The target is a bacterial toxin, possibly a single domain of it.

Target sequence: MTGPEIEFEWDDAKSDACFEERGFDFEYAAQIFLGPVLQKPDDRKEYGEPRIRAAGLIEGIPFMVVYTVRGTCLRIISARKMHRKEWIKWQN

Starting antibody Fv, numbered sequentially along each chain: VH: QVQLVQSGAEVKKPGASVKVSCKAFGYTFTDYIMHWVRQAPGQGLEWVGWINAGNGQTNYAQKFQGRVTMTRDTSISTAYMELSRLRSDDTAVYYCARSPLTFPMLDIWGQGTMVTVSS VL: DIQMTQSPSSVSASVGDRVTIACRASESVVVLLNWYQQRPGKAPQLLIYAADTLQSGVPSRFSGSGSGTDFTLTINSLQPEDFATYYCQQGLSSPTTFGGGTKLEIK

Predicted structure:
């Protein structure tokens, strides 16, 4: 009856490390997907699993989330705040 | 039983405006994006824009900037698309279609609304 | 904008045939590529999302593959109800864009 449900997943240890080092976890960073995001392929390294970089805002603060698609799940690989200069460049 | 039901066919003259409605049933309207896609007779699909039913944010294709307005009324689970300054090449079937927030896969479509623009 | 090119624009085939439809993106869309089926006089219906995942209720004779810029939709053992136009759509970059469509006709 309902359409496909898109869920998030991640490595808990990586999310916990992000929280300890940066002050937020992957669950928090996933909030960028509640609004419009700007996306580009992540072609910085060749791995067997394709990755996508998504830039979006959480309460006006820009974040970058790197994820992969696995069926109905988006697997978050990493997340960080973006510097303002970086966010501006991403807009162009 | 998830479905989208659109308003009936419209015949308009050049220069007029049209407002098409799309009522959602069977799901939480405010959790999804509503897209509008049009199809001219015998032609392919052309994206017009979307509205986030929850927060009201919109995104329009450049071709329609300044002529299209998308709104919604959450109390009746209904999305609207208004297209102004109509011309004959706006003649098309206009579809609403929903997607999850995360990426645009259009999993439920309305039945379409024929808009005919003629002198 | 990412342009989506479908080929062929039309194909004639018989019941039981295997049909393959191609979709090419002007830039990588990774795997954010969807396929739709539109029967004559009807709204499109989602068939495959994220390149290779079948929407619920879609028969297993349909399959999708590809990543990056090159994608295919395959129909094994064509049935009379598969007589439709098929569209690809990229979901990576705004604006989302569709291919020009491939009309599948029965011989």
């Amino acid at each position: 009856m309902t359409g496909p449900e898109i869920e998030f997943e991640w490595d808990d240890a990586k999310s916990d490390a992000c929280f300890e080092e940066r002050g937020f976890d992957f669950e928090y960073a996933a909030q960028i997907f509640l609004g419009p995001v700007l996306q580009k392929p992540d072609d910085r390294k060749e791995y067997g699993e394709p990755r996508i970089r998504a830039a979006g805002l959480i309460e006006g603060i820009p974040f970058m989330v790197v994820y992969t698609v696995r069926g109905t799940c988006l697997r978050i690989i990493s997340a960080r705040k973006m510097h303002r200069k970086e966010w501006i460049k991403w807009q162009n | 039983q998830v479905q989208l039901v659109q308003s009936g066919a419209e015949v308009k003259k050049p220069g007029a405006s049209v407002k098409v409605s799309c009522k959602a049933f069977g799901y939480t309207f405010t959790d999804y994006i509503m897209h509008w896609v049009r199809q001219a007779p015998g032609q392919g699909l052309e994206w017009v824009g979307w509205i986030n039913a929850g927060n009201g944010q919109t995104n329009y294709a450049q071709k329609f900037q300044g002529r299209v307005t998308m709104t919604r009324d959450t109390s009746i689970s209904t999305a609207y698309m208004e297209l102004s300054r109509l011309r004959s090449d706006d003649t098309a079937v206009y579809y609403c279609a929903r997607s999850p927030l995360t990426f645009p896969m259009l999993d439920i479509w309305g039945q379409g609304t024929m808009v005919t623009v003629s002198s | 904008d990412i342009q989506m090119t479908q080929s062929p624009s039309s194909v004639s085939a018989s019941v039981g045939d295997r049909v393959t439809i191609a979709c090419r993106a002007s830039e990588s869309v990774v795997v954010l590529l969807n396929w739709y089926q539109q029967r004559p006089g009807k709204a499109p219906q989602l068939l495959i999302y994220a390149a290779d995942t079948l929407q619920s209720g879609v028969p297993s004779r349909f399959s999708g593959s590809g990543s990056g810029t090159d994608f295919t939709l395959t129909i094994n053992s064509l049935q009379p109800e598969d007589f439709a136009t098929y569209y690809c759509q990229q979901g990576l970059s705004s604006p989302t864009t569709f291919g020009g469509g491939t009309k599948l006709e029965i011989k």

All structures and effects on binding described here come from computation, not measurement.

## Trial 1

Q: What happens when two aromatic side chains enter the starting design, as VH N55W + VL L32Y?

A: The pair is strongly disfavored by the calculation. Beforehand, VH N55 in CDR-H2 grazes target L34, and VL L32 in CDR-L1 rests against target I52. The variant has no reliable predicted pose, so its contacts cannot explain the result. The starting design remains the current lead.

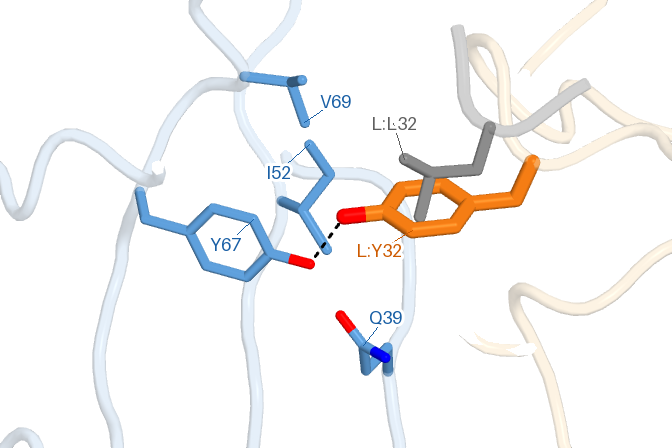
VL L32Y, with the old side chain in gray, the new one in orange and target Q39, I52, Y67 and V69 in blue. Only one of the repeated predictions is pictured each time, with dashes for its possible hydrogen bonds; the text goes by what most predictions agree on, which may be fewer bonds.

## Trial 2

Q: How does a proline in CDR-H3 fare, with VH T102P?

A: It gives a better predicted binder, which becomes the current lead. Threonine touches target I6, F33 and L74, and proline keeps only F33 and L74. The benefit may therefore come from stiffening the loop or removing a hydroxyl from a hydrophobic patch.

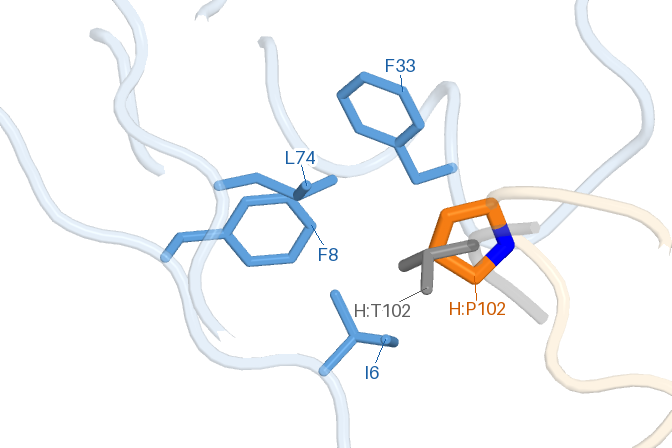
VH T102P beside target I6, F8, F33 and L74.

## Trial 3

Q: What about VH L101Q + F103L, on either side of that proline?

A: The calculation rates it about level with the current lead, and neither substitution is kept. VH L101 lies against target F33 and L34, whereas glutamine only skims the surface. Leucine at VH 103 firms up a marginal contact with target L74, so the effects may cancel.

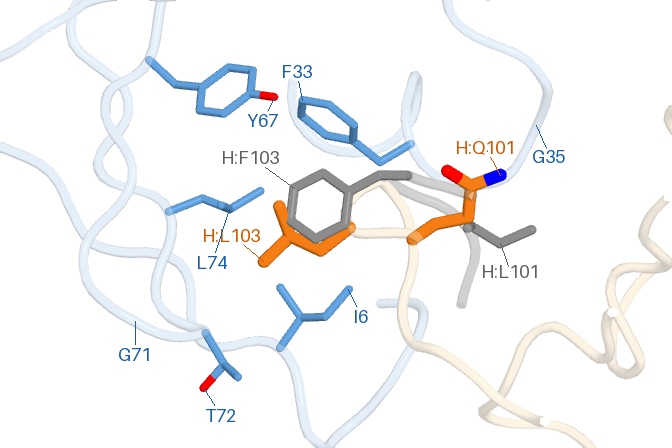
VH L101Q + F103L with target I6, F33, G35, Y67 and L74.

## Trial 4

Q: What comes of changing CDR-H1 and CDR-H3 together, with VH I33Y + M105I?

A: This design outperforms the current lead in silico and replaces it. VH I33 has no lasting target contact, but tyrosine hydrogen-bonds to the backbone of target F33, L34 and G35 and leans on L34. At VH 105, methionine brushes target P4, while isoleucine settles against P4 and I6. Both changes plausibly help, though their contributions cannot be separated.

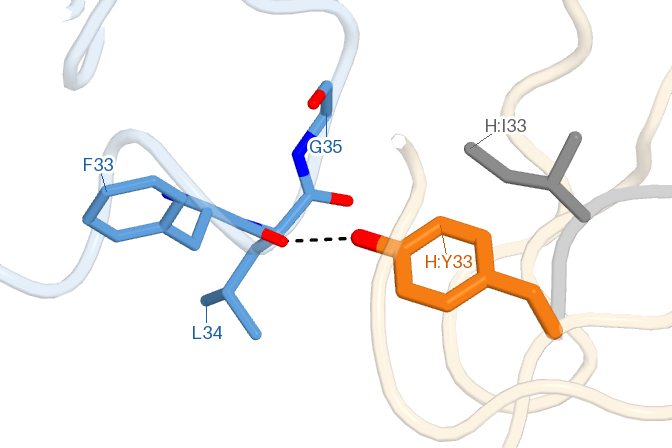
VH I33Y beside target F33, L34 and G35.

## Trial 5

Q: Does an aromatic ring suit CDR-L3, in the form of VL L92F?

A: On this background it gives a poorer predicted binder and is set aside. Phenylalanine preserves leucine's backbone hydrogen bond to target Q39 and its contacts with Q39, P41 and I52, and adds K40. However, VH Y33 loses target L34 and VH P100 loses target I6, which may outweigh the local gain.

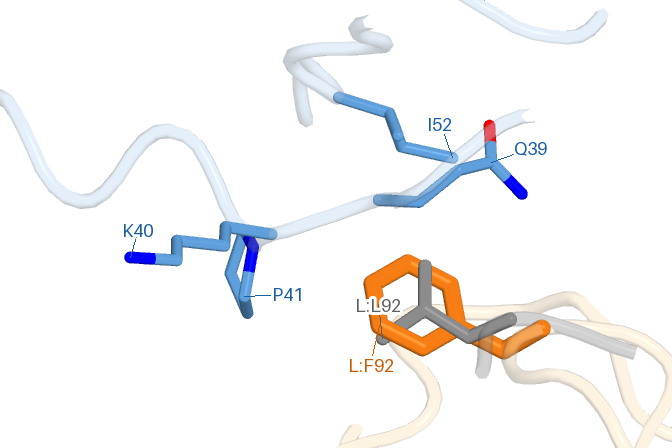
VL L92F with target Q39, K40, P41 and I52.

## Trial 6

Q: How does VH N52S + P102T + P104E compare with the current lead?

A: It underperforms in silico. The shorter serine in CDR-H2 loses the hydrogen bond from VH N52 to the target L34 backbone. Threonine at VH 102 meets target P36 instead of F33, and glutamate at VH 104, like the proline it replaces, finds no stable partner. VH Y33 also loses contacts, suggesting a looser hold around target F33 and L34.

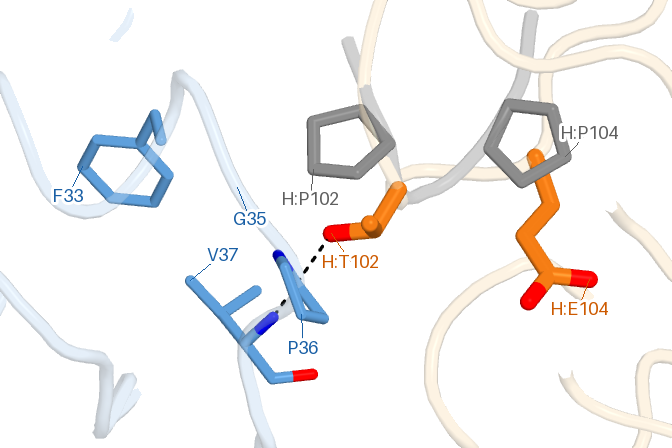
VH P102T + P104E near target F33, G35, P36 and V37.

## Trial 7

Q: What does the combination VH N52S + VL L92F do?

A: The calculation disfavors it. VL F92 again adds target K40, and VH S52 again lacks the bond to target L34. VH Y33 also gives up its bonds to the backbone of target F33 and G35, so reduced hydrogen bonding along this stretch is a plausible cause.

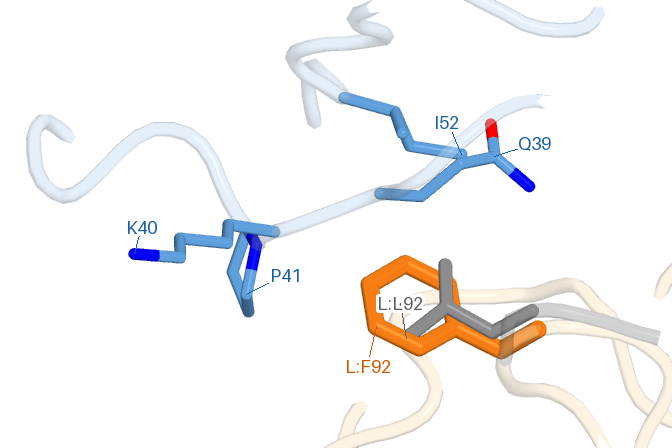
VL L92F beside target Q39, K40, P41 and I52.

## Trial 8

Q: What if an aliphatic side chain replaces the CDR-H2 tryptophan, with VH W50I?

A: The result is a poorer predicted binder. Tryptophan covers target G35 and P36, while isoleucine makes no consistent contact. A broad, flat ring stacks well against glycine and proline, and the smaller side chain probably cannot reach them.

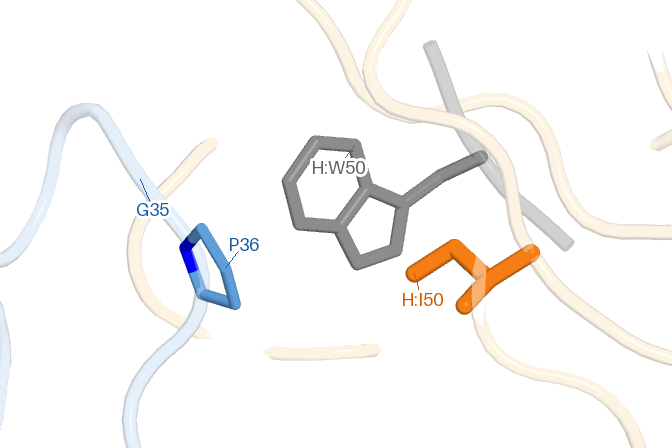
VH W50I with target G35 and P36.

## Trial 9

Q: What is the effect of one extra carbon in CDR-L1, through VL V30I?

A: The variant underperforms the current lead by a wide margin in silico. Valine and isoleucine both touch target P41, P50 and I52, so the contacts do not explain the drop.

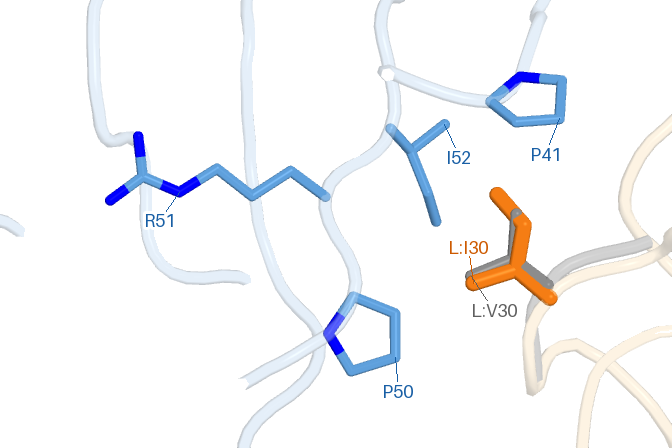
VL V30I near target P41, P50, R51 and I52.

## Trial 10

Q: How do VH P102Q + VL G91L, in CDR-H3 and CDR-L3, fare together?

A: They are heavily disfavored by the calculation. In the current lead, VH P102 sits against target F33 and VL G91 lies just within reach of target Q39. The variant cannot be placed with confidence. Glutamine might loosen its loop, or leucine might crowd the space that glycine leaves, but neither is tested alone.

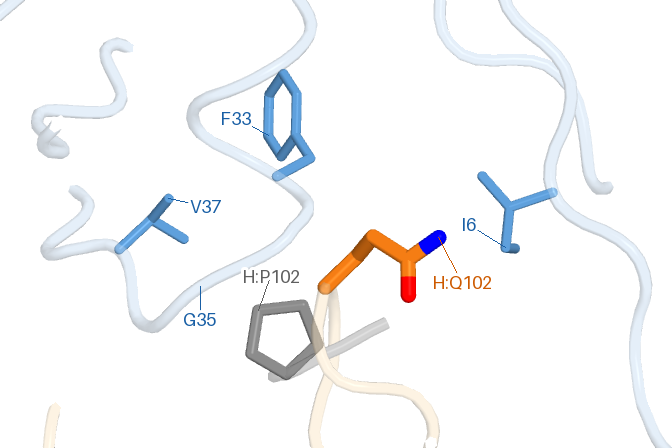
VH P102Q with target I6, F33, G35 and V37.

## Trial 11

Q: What follows from VH L101Q + VH I105L + VL L32Y?

A: This is a much poorer predicted binder. The original residues all make hydrophobic contacts: VH L101 with target I6, F33 and L74, VH I105 with target P4 and I6, and VL L32 with target I52. No dependable pose emerges for their replacements, as in trial 1, which shares VL L32Y.

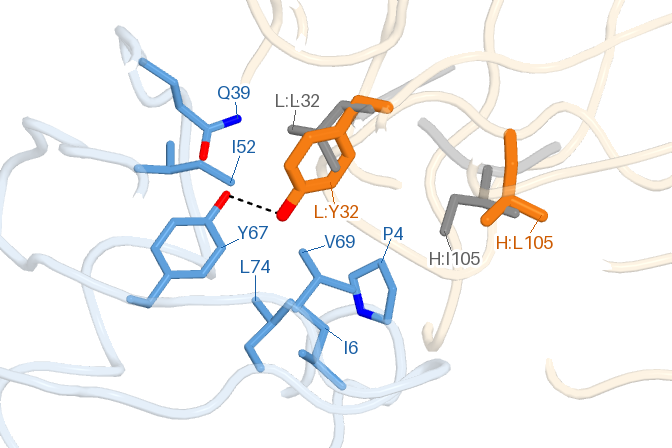
VL L32Y + VH I105L with target P4, I6, I52, Y67 and V69.

## Trial 12

Q: How does a charged residue do in CDR-H3, with VH P102R?

A: It underperforms sharply in silico. Arginine keeps proline's contact with target F33 and also reaches F8, but VH Y33, W50 and L101 each lose contacts. A long, flexible, charged side chain probably suits this hydrophobic patch poorly and unsettles its neighbours.

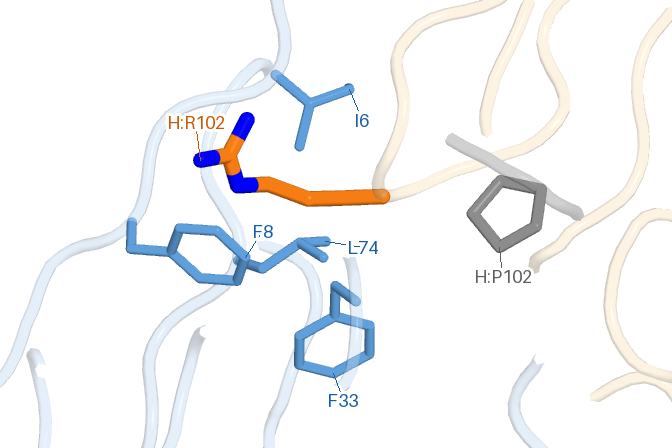
VH P102R near target I6, F8, F33 and L74, with the old binder laid onto the new pose.

## Trial 13

Q: What about VH R98Y + VL Y49F + VL S56D?

A: The calculation strongly disfavors the set. In CDR-H3, tyrosine loses the hydrogen bond from VH R98 to target T2. In CDR-L2, VL S56 contacts target M1, while aspartate merely grazes T2. Framework residue VL F49 keeps target P4 and adds T72. Several other CDR-H3 contacts disappear too, and no single substitution can be blamed.

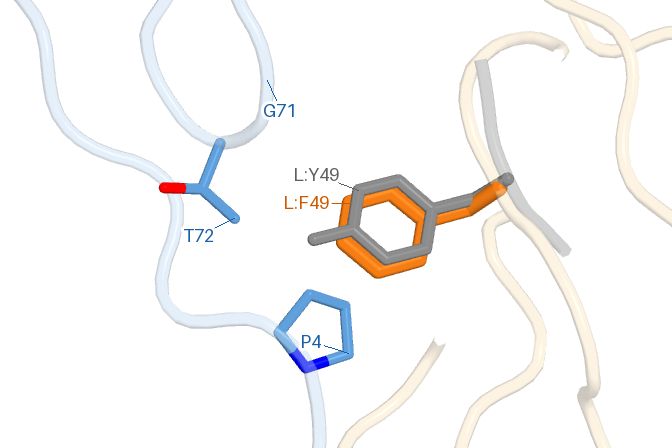
VL Y49F beside target P4, G71 and T72.

## Trial 14

Q: How does a small hydrophobic residue compare with proline, in VH P102V?

A: Valine makes a poorer predicted binder. It touches target I6 and L74 as well as F33, yet VH Y33 loses target L34 and VH L101 loses target I6. Together with the other variants here, this suggests that proline's value lies in shaping the loop.

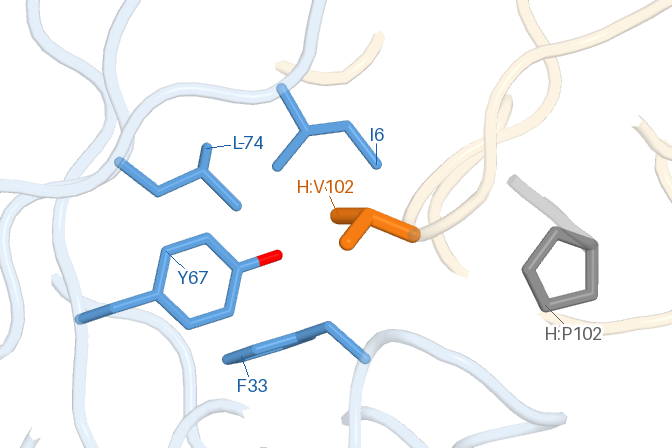
VH P102V near target I6, F33, Y67 and L74, with the old binder superimposed on the new pose.

## Trial 15

Q: What does VL L32Y do by itself?

A: It is strongly disfavored by the calculation. Leucine fits against target I52, whereas tyrosine again leaves the complex without a trustworthy pose, perhaps because its ring is too bulky. This substitution could be enough to account for trials 1 and 11, although their other changes may matter too.

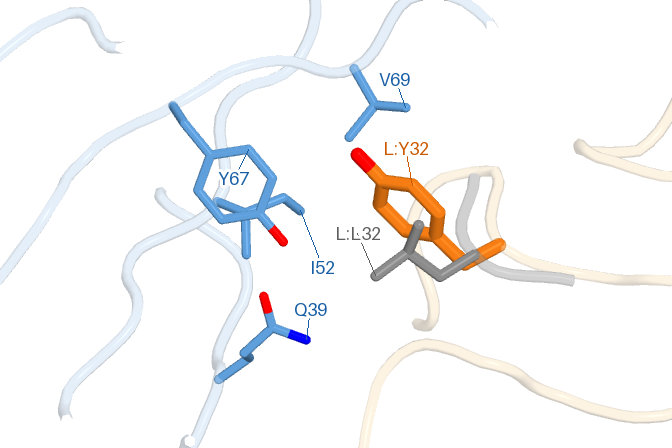
VL L32Y with target Q39, I52, Y67 and V69.

## Trial 16

Q: What comes of VH P104F + VL T53N + VL L92F?

A: The combination is favored by the calculation and becomes the current lead. VH F104 reaches target I6, where proline has no regular contact. VL N53 in CDR-L2 newly brushes target G71, and VL F92 adds target K40, although VH Y33 and W50 give up some contacts. Since VL L92F alone is disfavored, the gain presumably depends on one or both of its companions.

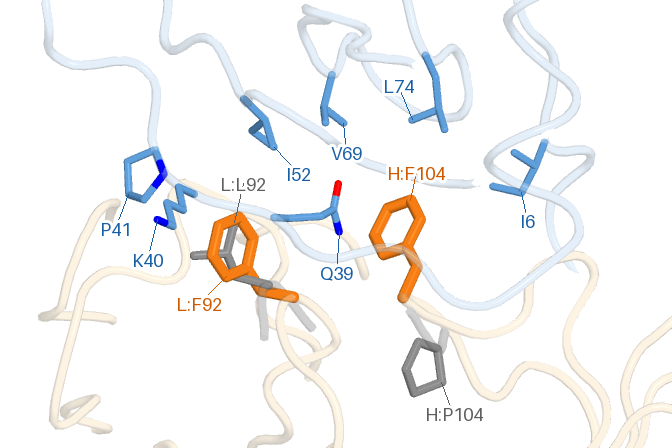
VL L92F + VH P104F with target I6, Q39, K40, P41 and I52.

## Trial 17

Q: How does the current lead respond to VL V31Y in CDR-L1?

A: The variant is a far poorer predicted binder. Valine touches only target V69, while tyrosine adds P50 and I52 and hydrogen-bonds to the backbone of P50 and V69. Meanwhile VH P102, F104 and I105 lose target G35, I6 and P4, respectively. The larger ring may shift the target away from CDR-H3.

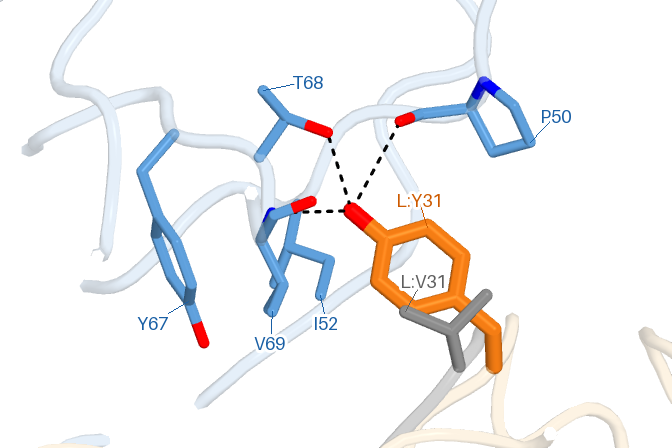
VL V31Y beside target P50, I52, Y67, T68 and V69.

## Trial 18

Q: What if a flexible side chain replaces the CDR-L3 ring, with VL F92M?

A: It underperforms in silico, so phenylalanine stays. Methionine keeps the same target partners, Q39, K40, P41 and I52. Elsewhere, VH Y33, W50 and N52 gain contacts while VH P102, F103 and F104 lose some. The CDR-H3 losses may count for more, but the contacts do not settle it.

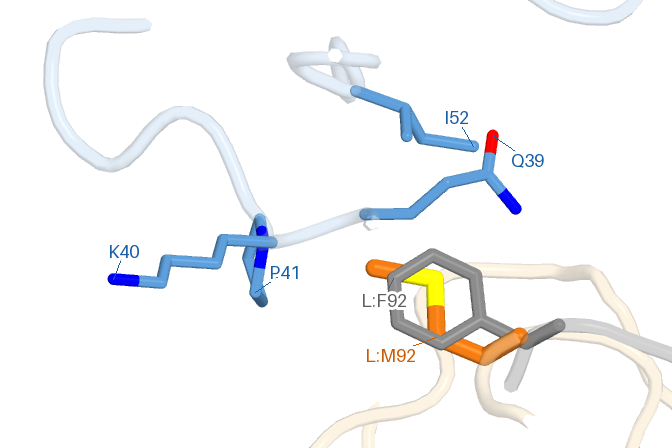
VL F92M with target Q39, K40, P41 and I52.

## The final design

The best design overall comes from trial 16 and is a far better predicted binder than the start, with a confidently modelled interface. It carries VH I33Y + T102P + P104F + M105I and VL T53N + L92F.

Final sequence: VH: QVQLVQSGAEVKKPGASVKVSCKAFGYTFTDYYMHWVRQAPGQGLEWVGWINAGNGQTNYAQKFQGRVTMTRDTSISTAYMELSRLRSDDTAVYYCARSPLPFFILDIWGQGTMVTVSS VL: DIQMTQSPSSVSASVGDRVTIACRASESVVVLLNWYQQRPGKAPQLLIYAADNLQSGVPSRFSGSGSGTDFTLTINSLQPEDFATYYCQQGFSSPTTFGGGTKLEIK

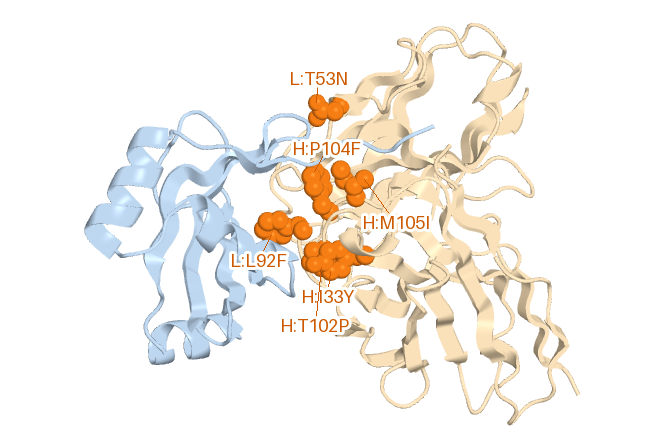
The whole final complex, with the target in pale blue, the binder in pale orange and side chains that differ from the start as orange spheres.

## What this target wants from a binder

The predictions favor a hydrophobic CDR-H3 spread over target P4, I6, F33 and V37. Proline is the best residue tried at VH 102, while VH F104 and I105 are supported only as parts of combinations. Along target F33 to P36, the favored designs offer a hydrogen bond to the backbone, as VH Y33 does, and a broad ring over P36, as VH W50 does. They also retain VH N52, VH R98 and VL Y49 and S56, though none is tested alone.

Around target P41, P50, I52 and V69, the calculation prefers the compact aliphatic residues VL V30, V31 and L32. VL 92 bonds to target Q39 through the backbone with every side chain tried, and phenylalanine is favored there only alongside VH F104 and VL N53.

The changes to avoid are added bulk at VL 30 to 32, a smaller side chain at VH 50, and replacement of VH P102, especially by arginine. Extra local contacts often fail to improve predicted binding when CDR-H3 loses its own.